# Substitutions in a minibinder against 15,16-dihydrobiliverdin:ferredoxin oxidoreductase

The target is 15,16-dihydrobiliverdin:ferredoxin oxidoreductase from Chloracidobacterium.

Target sequence: MLEAKPKDVVGWTLPMAEARLGDLDWQREARPDEFRRAVFGEGAKRLWVTADGWQLAGGRLSARYARIQTALADVATLMVYPTASPDRLPVFACEWVILGDRAHVLVLDVECVGNAADRLRERARSVLMPLHARYADALPLPDDLPPWFAEIREAWALFTSGDLTRLAVMQQAFEAYLQATVENLYRPELAHAQAGDEHPAVTAYKQHHAAHSPGYALLAPKAGEVWTRAFLWEWHFGPLHPPA

Starting binder: MDDDDDDERRLRFVRRLMREIIEEFPDSDDDDDSDEEVRWIMKFLLAFMGGILDDDEDDEFIDEFLEEA

All structures and binding outcomes here are computed predictions, not measurements.

## Mutant 1

The binder takes E to R at position 24 and E to H at position 37. E24, in its first helix, hydrogen-bonds to the backbone of target D101, close to that residue's like charge. E37, in its second helix, forms a salt bridge with target K222.

Predicted binding is worse than that of the incumbent, the starting design. R24 pairs with D101 but approaches the positive target R102, and H37 contacts target T70 and L72 without bridging to K222. Binder R9 also loses its salt bridge with target D144, so the new ion pair may not cover the losses.

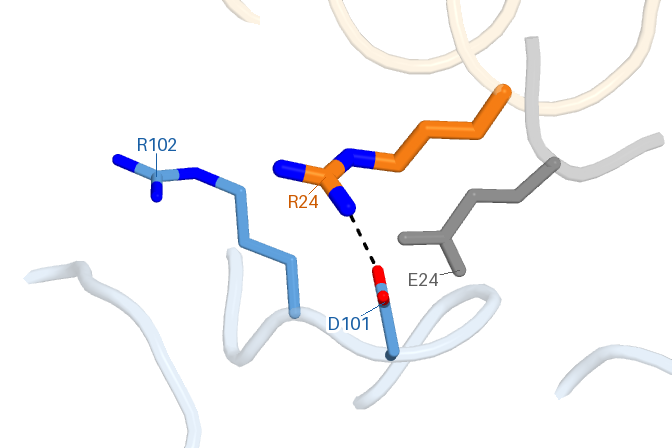
E to R at position 24 near target D101 and R102, with the old binder laid onto the new pose, the old side chain gray, the new one orange and target residues blue. In every panel, a dashed line is a polar contact in that particular model; a bond that most other predictions lack is treated as absent in the text.

## Mutant 2

The substitutions are D to R at position 33 and F to R at position 44. D33 pairs with target K45, while F44 rests against target V97, P214 and L218.

Of the two designs, the incumbent is the better predicted binder by far. The mutant cannot be placed reliably. Facing lysine with arginine and pushing a charge into a hydrophobic patch are both plausible causes.

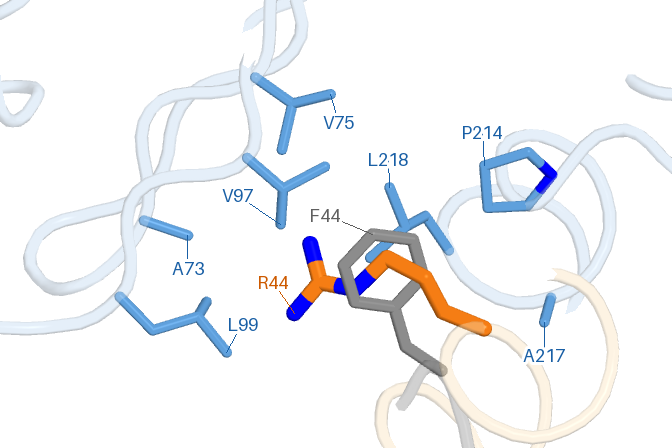
F to R at position 44, with target V97, P214 and L218.

## Mutant 3

This mutant carries E to D at position 24 and W to T at position 40. E24 lies beside target D101. W40 touches target L47, T70, L218, P221 and K222, and hydrogen-bonds to the L218 backbone.

Flag on this pair: a predicted affinity loss. The binding geometry is uncertain. Threonine probably leaves much of the tryptophan site empty, and aspartate keeps a negative charge at position 24.

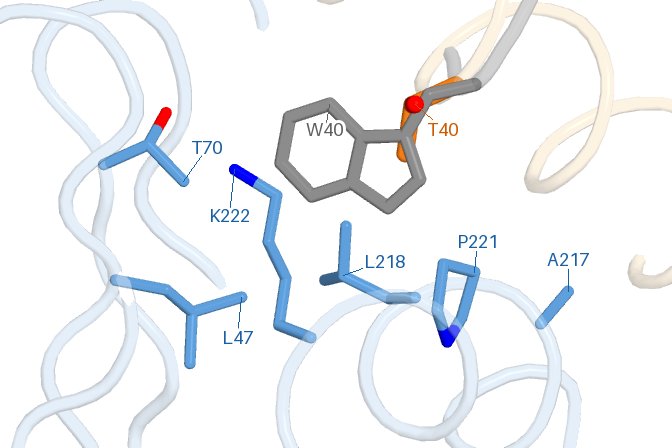
W to T at position 40, with target L47, T70, L218 and P221.

## Mutant 4

The substitutions are E to M at position 20, E to S at position 24, I to L at position 41 and M to F at position 49. On the target, E20 pairs with R102, E24 adjoins D101, I41 contacts L99, and M49 grazes P146 and P147.

The binder bearing them is predicted to engage the target more tightly than the incumbent does, and replaces it. M20 meets target A103 and G162, S24 keeps the D101 backbone hydrogen bond without the repulsion, and L41 makes only light contact. F49 settles against target V105, P146 and F159. Charge relief and added hydrophobic contact may both help, but neither is isolated.

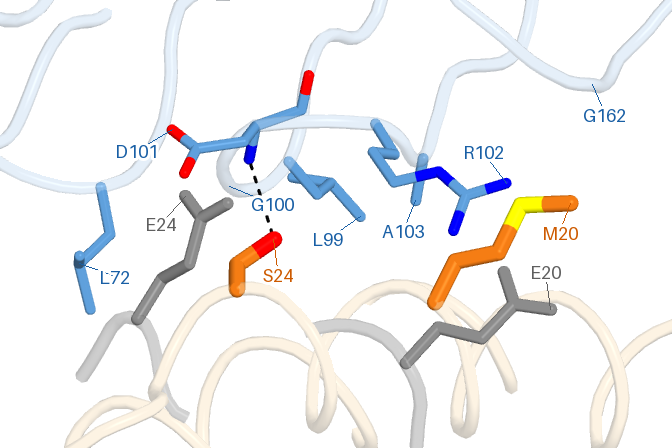
E to S at position 24 and E to M at position 20, with target D101, R102, A103 and G162.

## Mutant 5

The binder takes I to V at position 21, E to Q at position 37, W to H at position 40 and F to W at position 44. I21 touches target L99, E37 pairs with target K222, and W40 and F44 flank target L218.

Predicted binding by this mutant trails the incumbent's by a wide margin. No dependable arrangement emerges. Resizing both aromatics may spoil their fit, though the lost charge and shorter V21 could also matter.

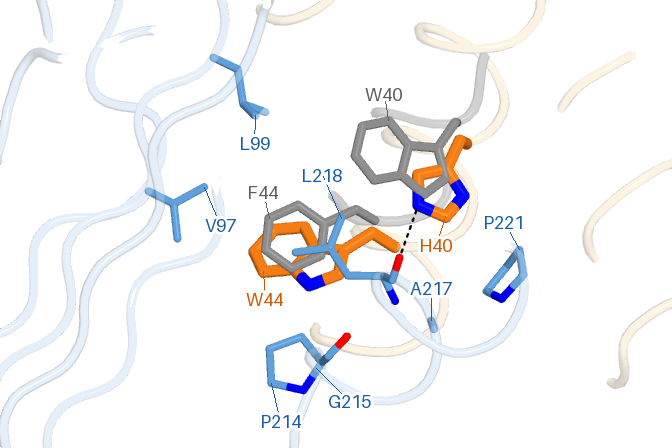
F to W at position 44 and W to H at position 40, with target V97, P214, L218 and P221.

## Mutant 6

The substitutions are E to Q at position 36 and L to F at position 45. E36 forms a salt bridge with target K45, and binder L45 leans on target L99.

Binding is predicted to be worse than the incumbent's. Q36 offers K45 only a hydrogen bond, and F45 touches target V97 and H104 instead of L99. Several first-helix contacts also vanish, suggesting that the larger ring shifts the binder.

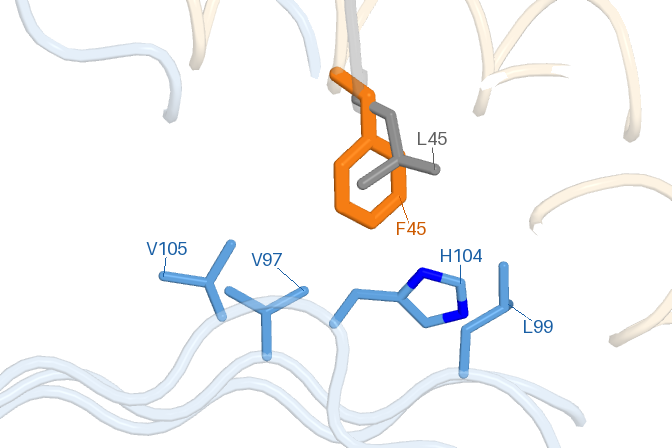
L to F at position 45, with target V97, L99 and H104.

## Mutant 7

This mutant carries R to K at position 9 and F to M at position 44. R9 pairs with target D144, and F44 covers target V97, L99, P214 and L218.

Between mutant and incumbent, the prediction strongly favors the incumbent. K9 finds no lasting partner, and M44 keeps its other neighbors but loses V97. Preserving charge or hydrophobicity seems insufficient without the original shapes.

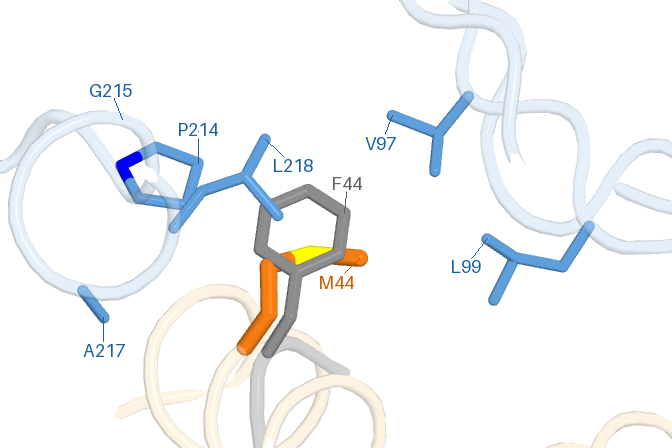
F to M at position 44, with target V97, L99, P214 and L218.

## Mutant 8

The substitutions are E to Q at position 36 and L to P at position 45, residues that contact target K45 and L99, respectively.

Flag on these substitutions: a large predicted affinity loss. The complex has no trustworthy model. Mutant 6 also has Q36 and suffers less, which points to proline, probably because it disrupts the second helix.

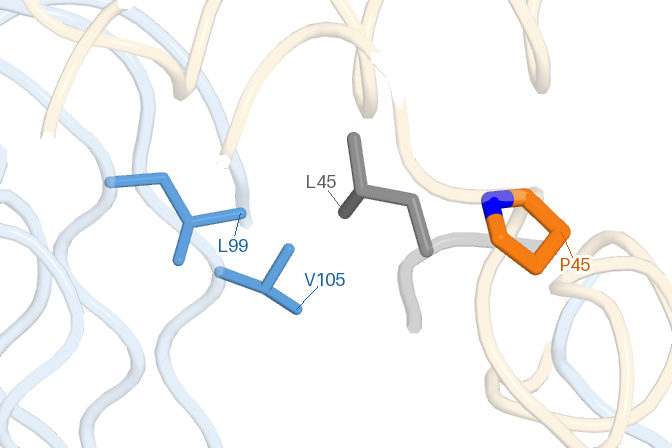
L to P at position 45 near target L99 and V105, with the mutant laid onto the earlier design's pose.

## Mutant 9

The binder takes F to S at position 44 and G to Q at position 50. F44 occupies the target patch around V97 and L218. G50, in the loop after the second helix, skims target P147.

This binder is expected to engage the target much less tightly than the incumbent does. Its placement is unresolved. Small, polar serine probably leaves the hydrophobic patch unfilled, and glutamine may restrict the loop.

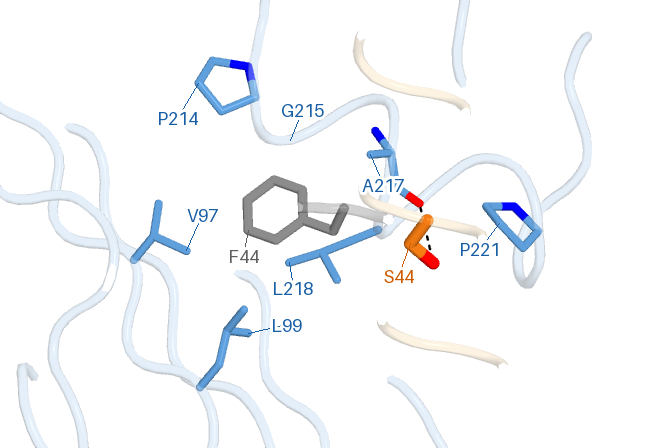
F to S at position 44, with target V97, L99, P214 and L218.

## Mutant 10

The substitutions are R to Y at position 10, L to M at position 17, F to M at position 44 and L to V at position 45. On the target, R10 touches D144 and P147, L17 brushes H104 and its neighbors, F44 spans V97 to L218, and L45 meets L99.

Modelled binding falls far behind the incumbent's. Y10 moves to target P146 and M17 gains a backbone hydrogen bond with H104. However, M44 reaches only target A73 and L218, and V45 hardly meets L99. Thinner hydrophobic contact along the second helix likely outweighs the gains.

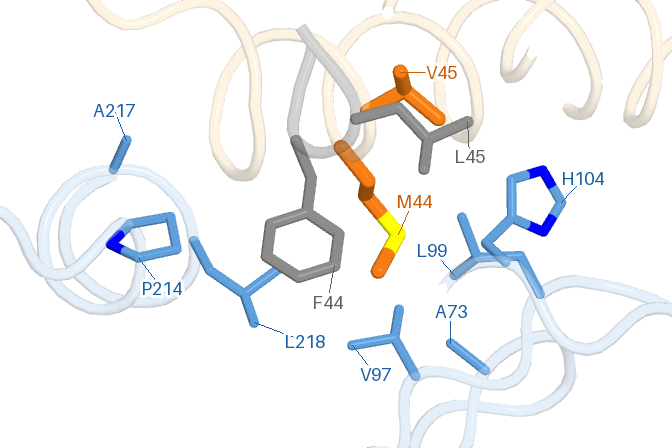
F to M at position 44 and L to V at position 45, with target A73, V97, L99 and L218.

## Mutant 11

This mutant carries W to D at position 40 and F to M at position 44, replacing the rings on either side of target L218.

Predicted binding is far worse than the incumbent's. No reliable docking results. Aspartate is probably too small and polar for this site, despite nearby target K222. Every M44 mutant so far fares badly, though always alongside other substitutions.

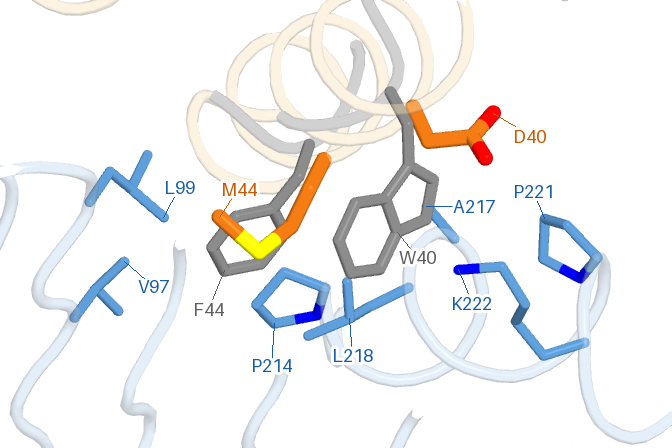
F to M at position 44 and W to D at position 40, with target V97, L218, P221 and K222.

## Mutant 12

The substitutions are A to W at position 47 and F to V at position 49. A47 just reaches target P214 and A217, while F49 contacts target V105, P146 and F159.

Of the two designs, the better computed binder is the incumbent, by a large margin. The mutant's position is uncertain. Tryptophan may crowd the target helix, while valine may fall short of the surface F49 covers.

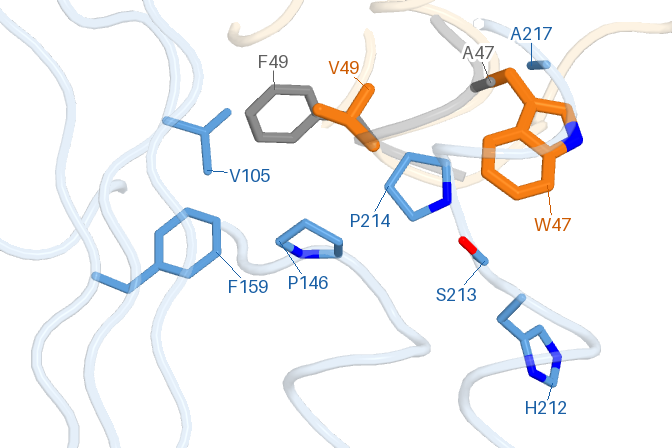
A to W at position 47 and F to V at position 49, with target P146, F159, P214 and A217.

## Mutant 13

The binder takes D to E at position 33 and W to F at position 40. D33 pairs with target K45, and W40 reaches from target L47 and T70 across to L218.

Flag on this pair: probably little change in predicted affinity, so the incumbent stays. E33 touches target A44 and K45 without the salt bridge. F40 retains target L218, P221 and K222 but gives up L47, T70 and the hydrogen bond. A hydrophobic ring may therefore supply most of what position 40 needs.

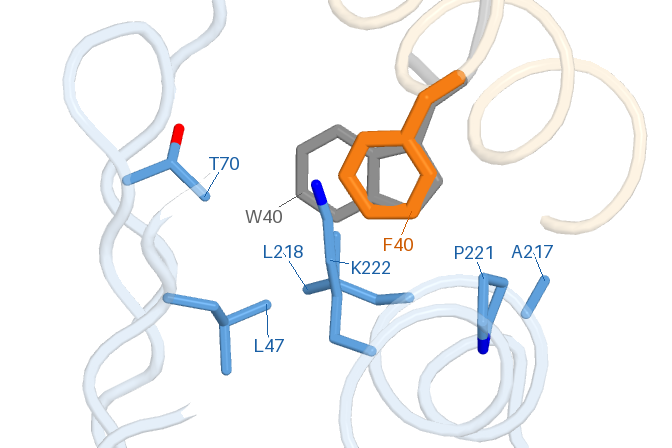
W to F at position 40, with target L218, P221 and K222.

## Mutant 14

The substitutions are F to Y at position 13 and L to I at position 41. F13 rests on target P142 and S161, and L41 lightly contacts target L72, A73 and L99.

The mutant is predicted to hold the target less tightly than the incumbent does. Y13 adds a hydrogen bond to S161 and I41 sits against L99, so the local contacts do not explain the decline. Losses elsewhere, including binder F49 with target V105, may contribute.

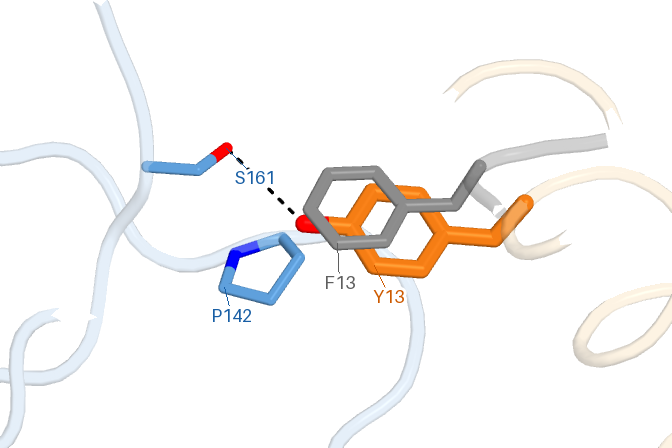
F to Y at position 13, with target P142 and S161.

## Mutant 15

This mutant carries F to W at position 13 and D to F at position 33. F13 touches target P142 and S161, and D33 bridges to target K45.

Its predicted binding trails the incumbent's. W13 keeps only P142, and F33 turns to target L72. Binder E37 also loses its salt bridge with target K222, so weaker pairing with the lysines is a likely cost.

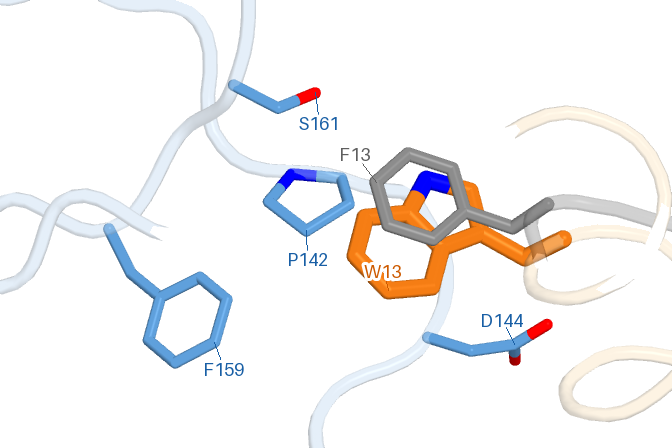
F to W at position 13, with target P142 and S161.

## Mutant 16

The substitutions are D to S at position 6 and F to Y at position 25. D6 sits close to the like charge of target D144. F25, in the loop between the binder's helices, lies against target L72.

Binding is predicted to be better than the incumbent's, and both substitutions carry forward. S6 only grazes D144, and Y25 preserves the L72 contact. Relief of repulsion is a plausible reason, though tyrosine's share cannot be separated.

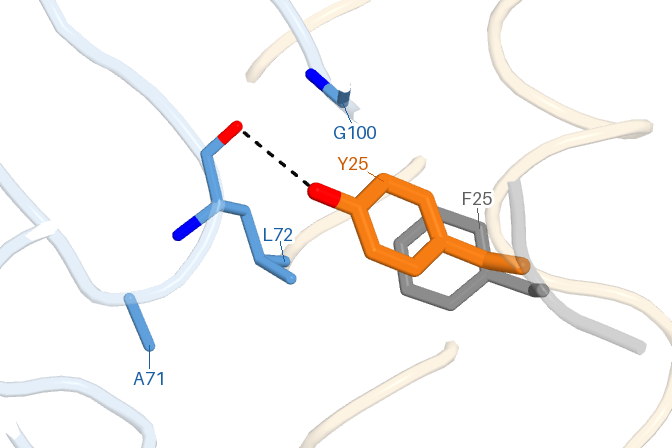
F to Y at position 25, with target A71, L72 and G100.

## Mutant 17

The binder takes I to L at position 21 and E to D at position 36. I21 contacts target L99, and E36 pairs with target K45.

Of the two designs, the better predicted binder is the mutant, which becomes the incumbent. L21 keeps L99 and adds a backbone hydrogen bond with target H104, while D36 preserves the salt bridge. Leucine may seat the first helix better against the target strands, though the shorter acid could also help.

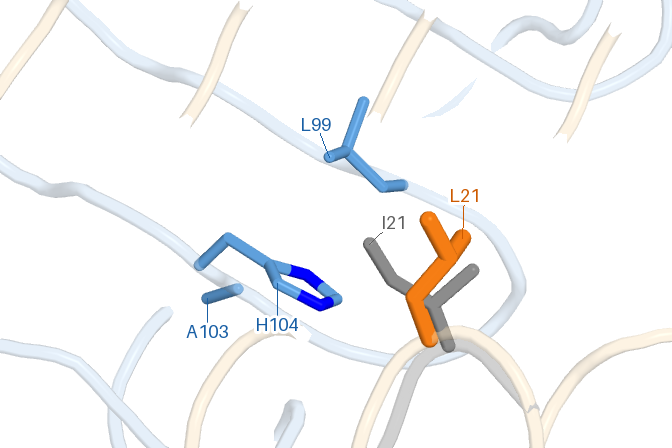
I to L at position 21, with target L99, A103 and H104.

## Mutant 18

The substitutions are D to P at position 33 and F to W at position 48. D33 pairs with target K45. F48 nestles among target E95, V97, V105, P146, W148, F159 and P214, with a backbone hydrogen bond to W148.

Flag on these substitutions: a large predicted drop in affinity. P33 has no stable partner, and binder E37 loses its bridge to target K222. W48 reaches target V107 but loses V97, P146, W148 and F159. The larger ring probably fits this pocket poorly, compounding the lost salt bridges.

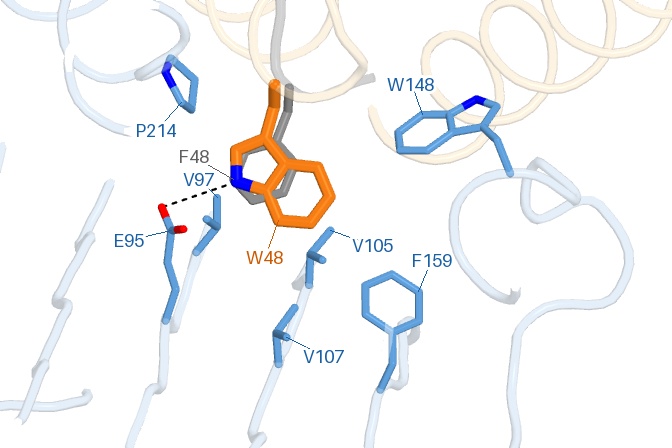
F to W at position 48, with target V97, V107, W148 and F159.

## The final design

Mutant 17 is the best overall, combining the substitutions of mutants 4, 16 and 17. It is predicted to bind far better than the starting design, and its interface is modelled with confidence.

Final binder: MDDDDSDERRLRFVRRLMRMLIESYPDSDDDDDSDDEVRWLMKFLLAFFGGILDDDEDDEFIDEFLEEA

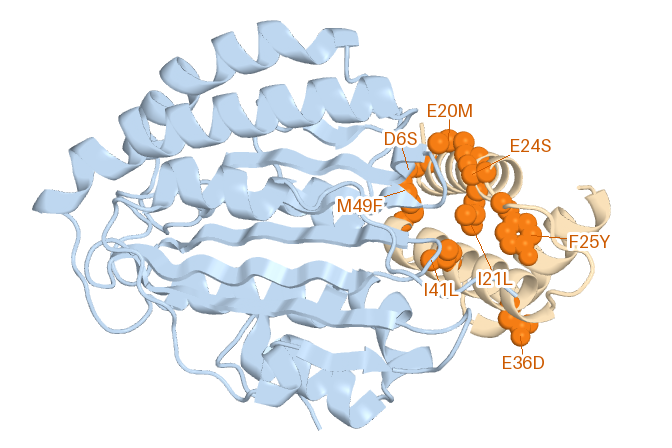
The whole final complex, with the target pale blue, the binder pale orange and side chains that differ from the start as orange spheres.

## What the target wants

The predictions favor a hydrophobic face on the binder's second helix, though paired substitutions make each position's share an inference. Phenylalanine suits position 44, against target V97, P214 and L218, and position 48, in the pocket by target W148. Position 40 accepts tryptophan or phenylalanine, and F49 covers target P146 and F159. Leucines at positions 21, 41 and 45 surround target L99, while F13 and M20 extend the contact along the first helix.

Around that core, the predictions favor acids at positions 33, 36 and 37, facing target K45 and K222, and arginine at position 9, facing target D144. Neutral serines at positions 6 and 24 avoid repulsion from target D144 and D101.

They disfavor replacing F44, putting small or polar residues at position 40, enlarging positions 47 or 48, shrinking position 49, introducing proline into the second helix, and removing the acids that face the target's lysines.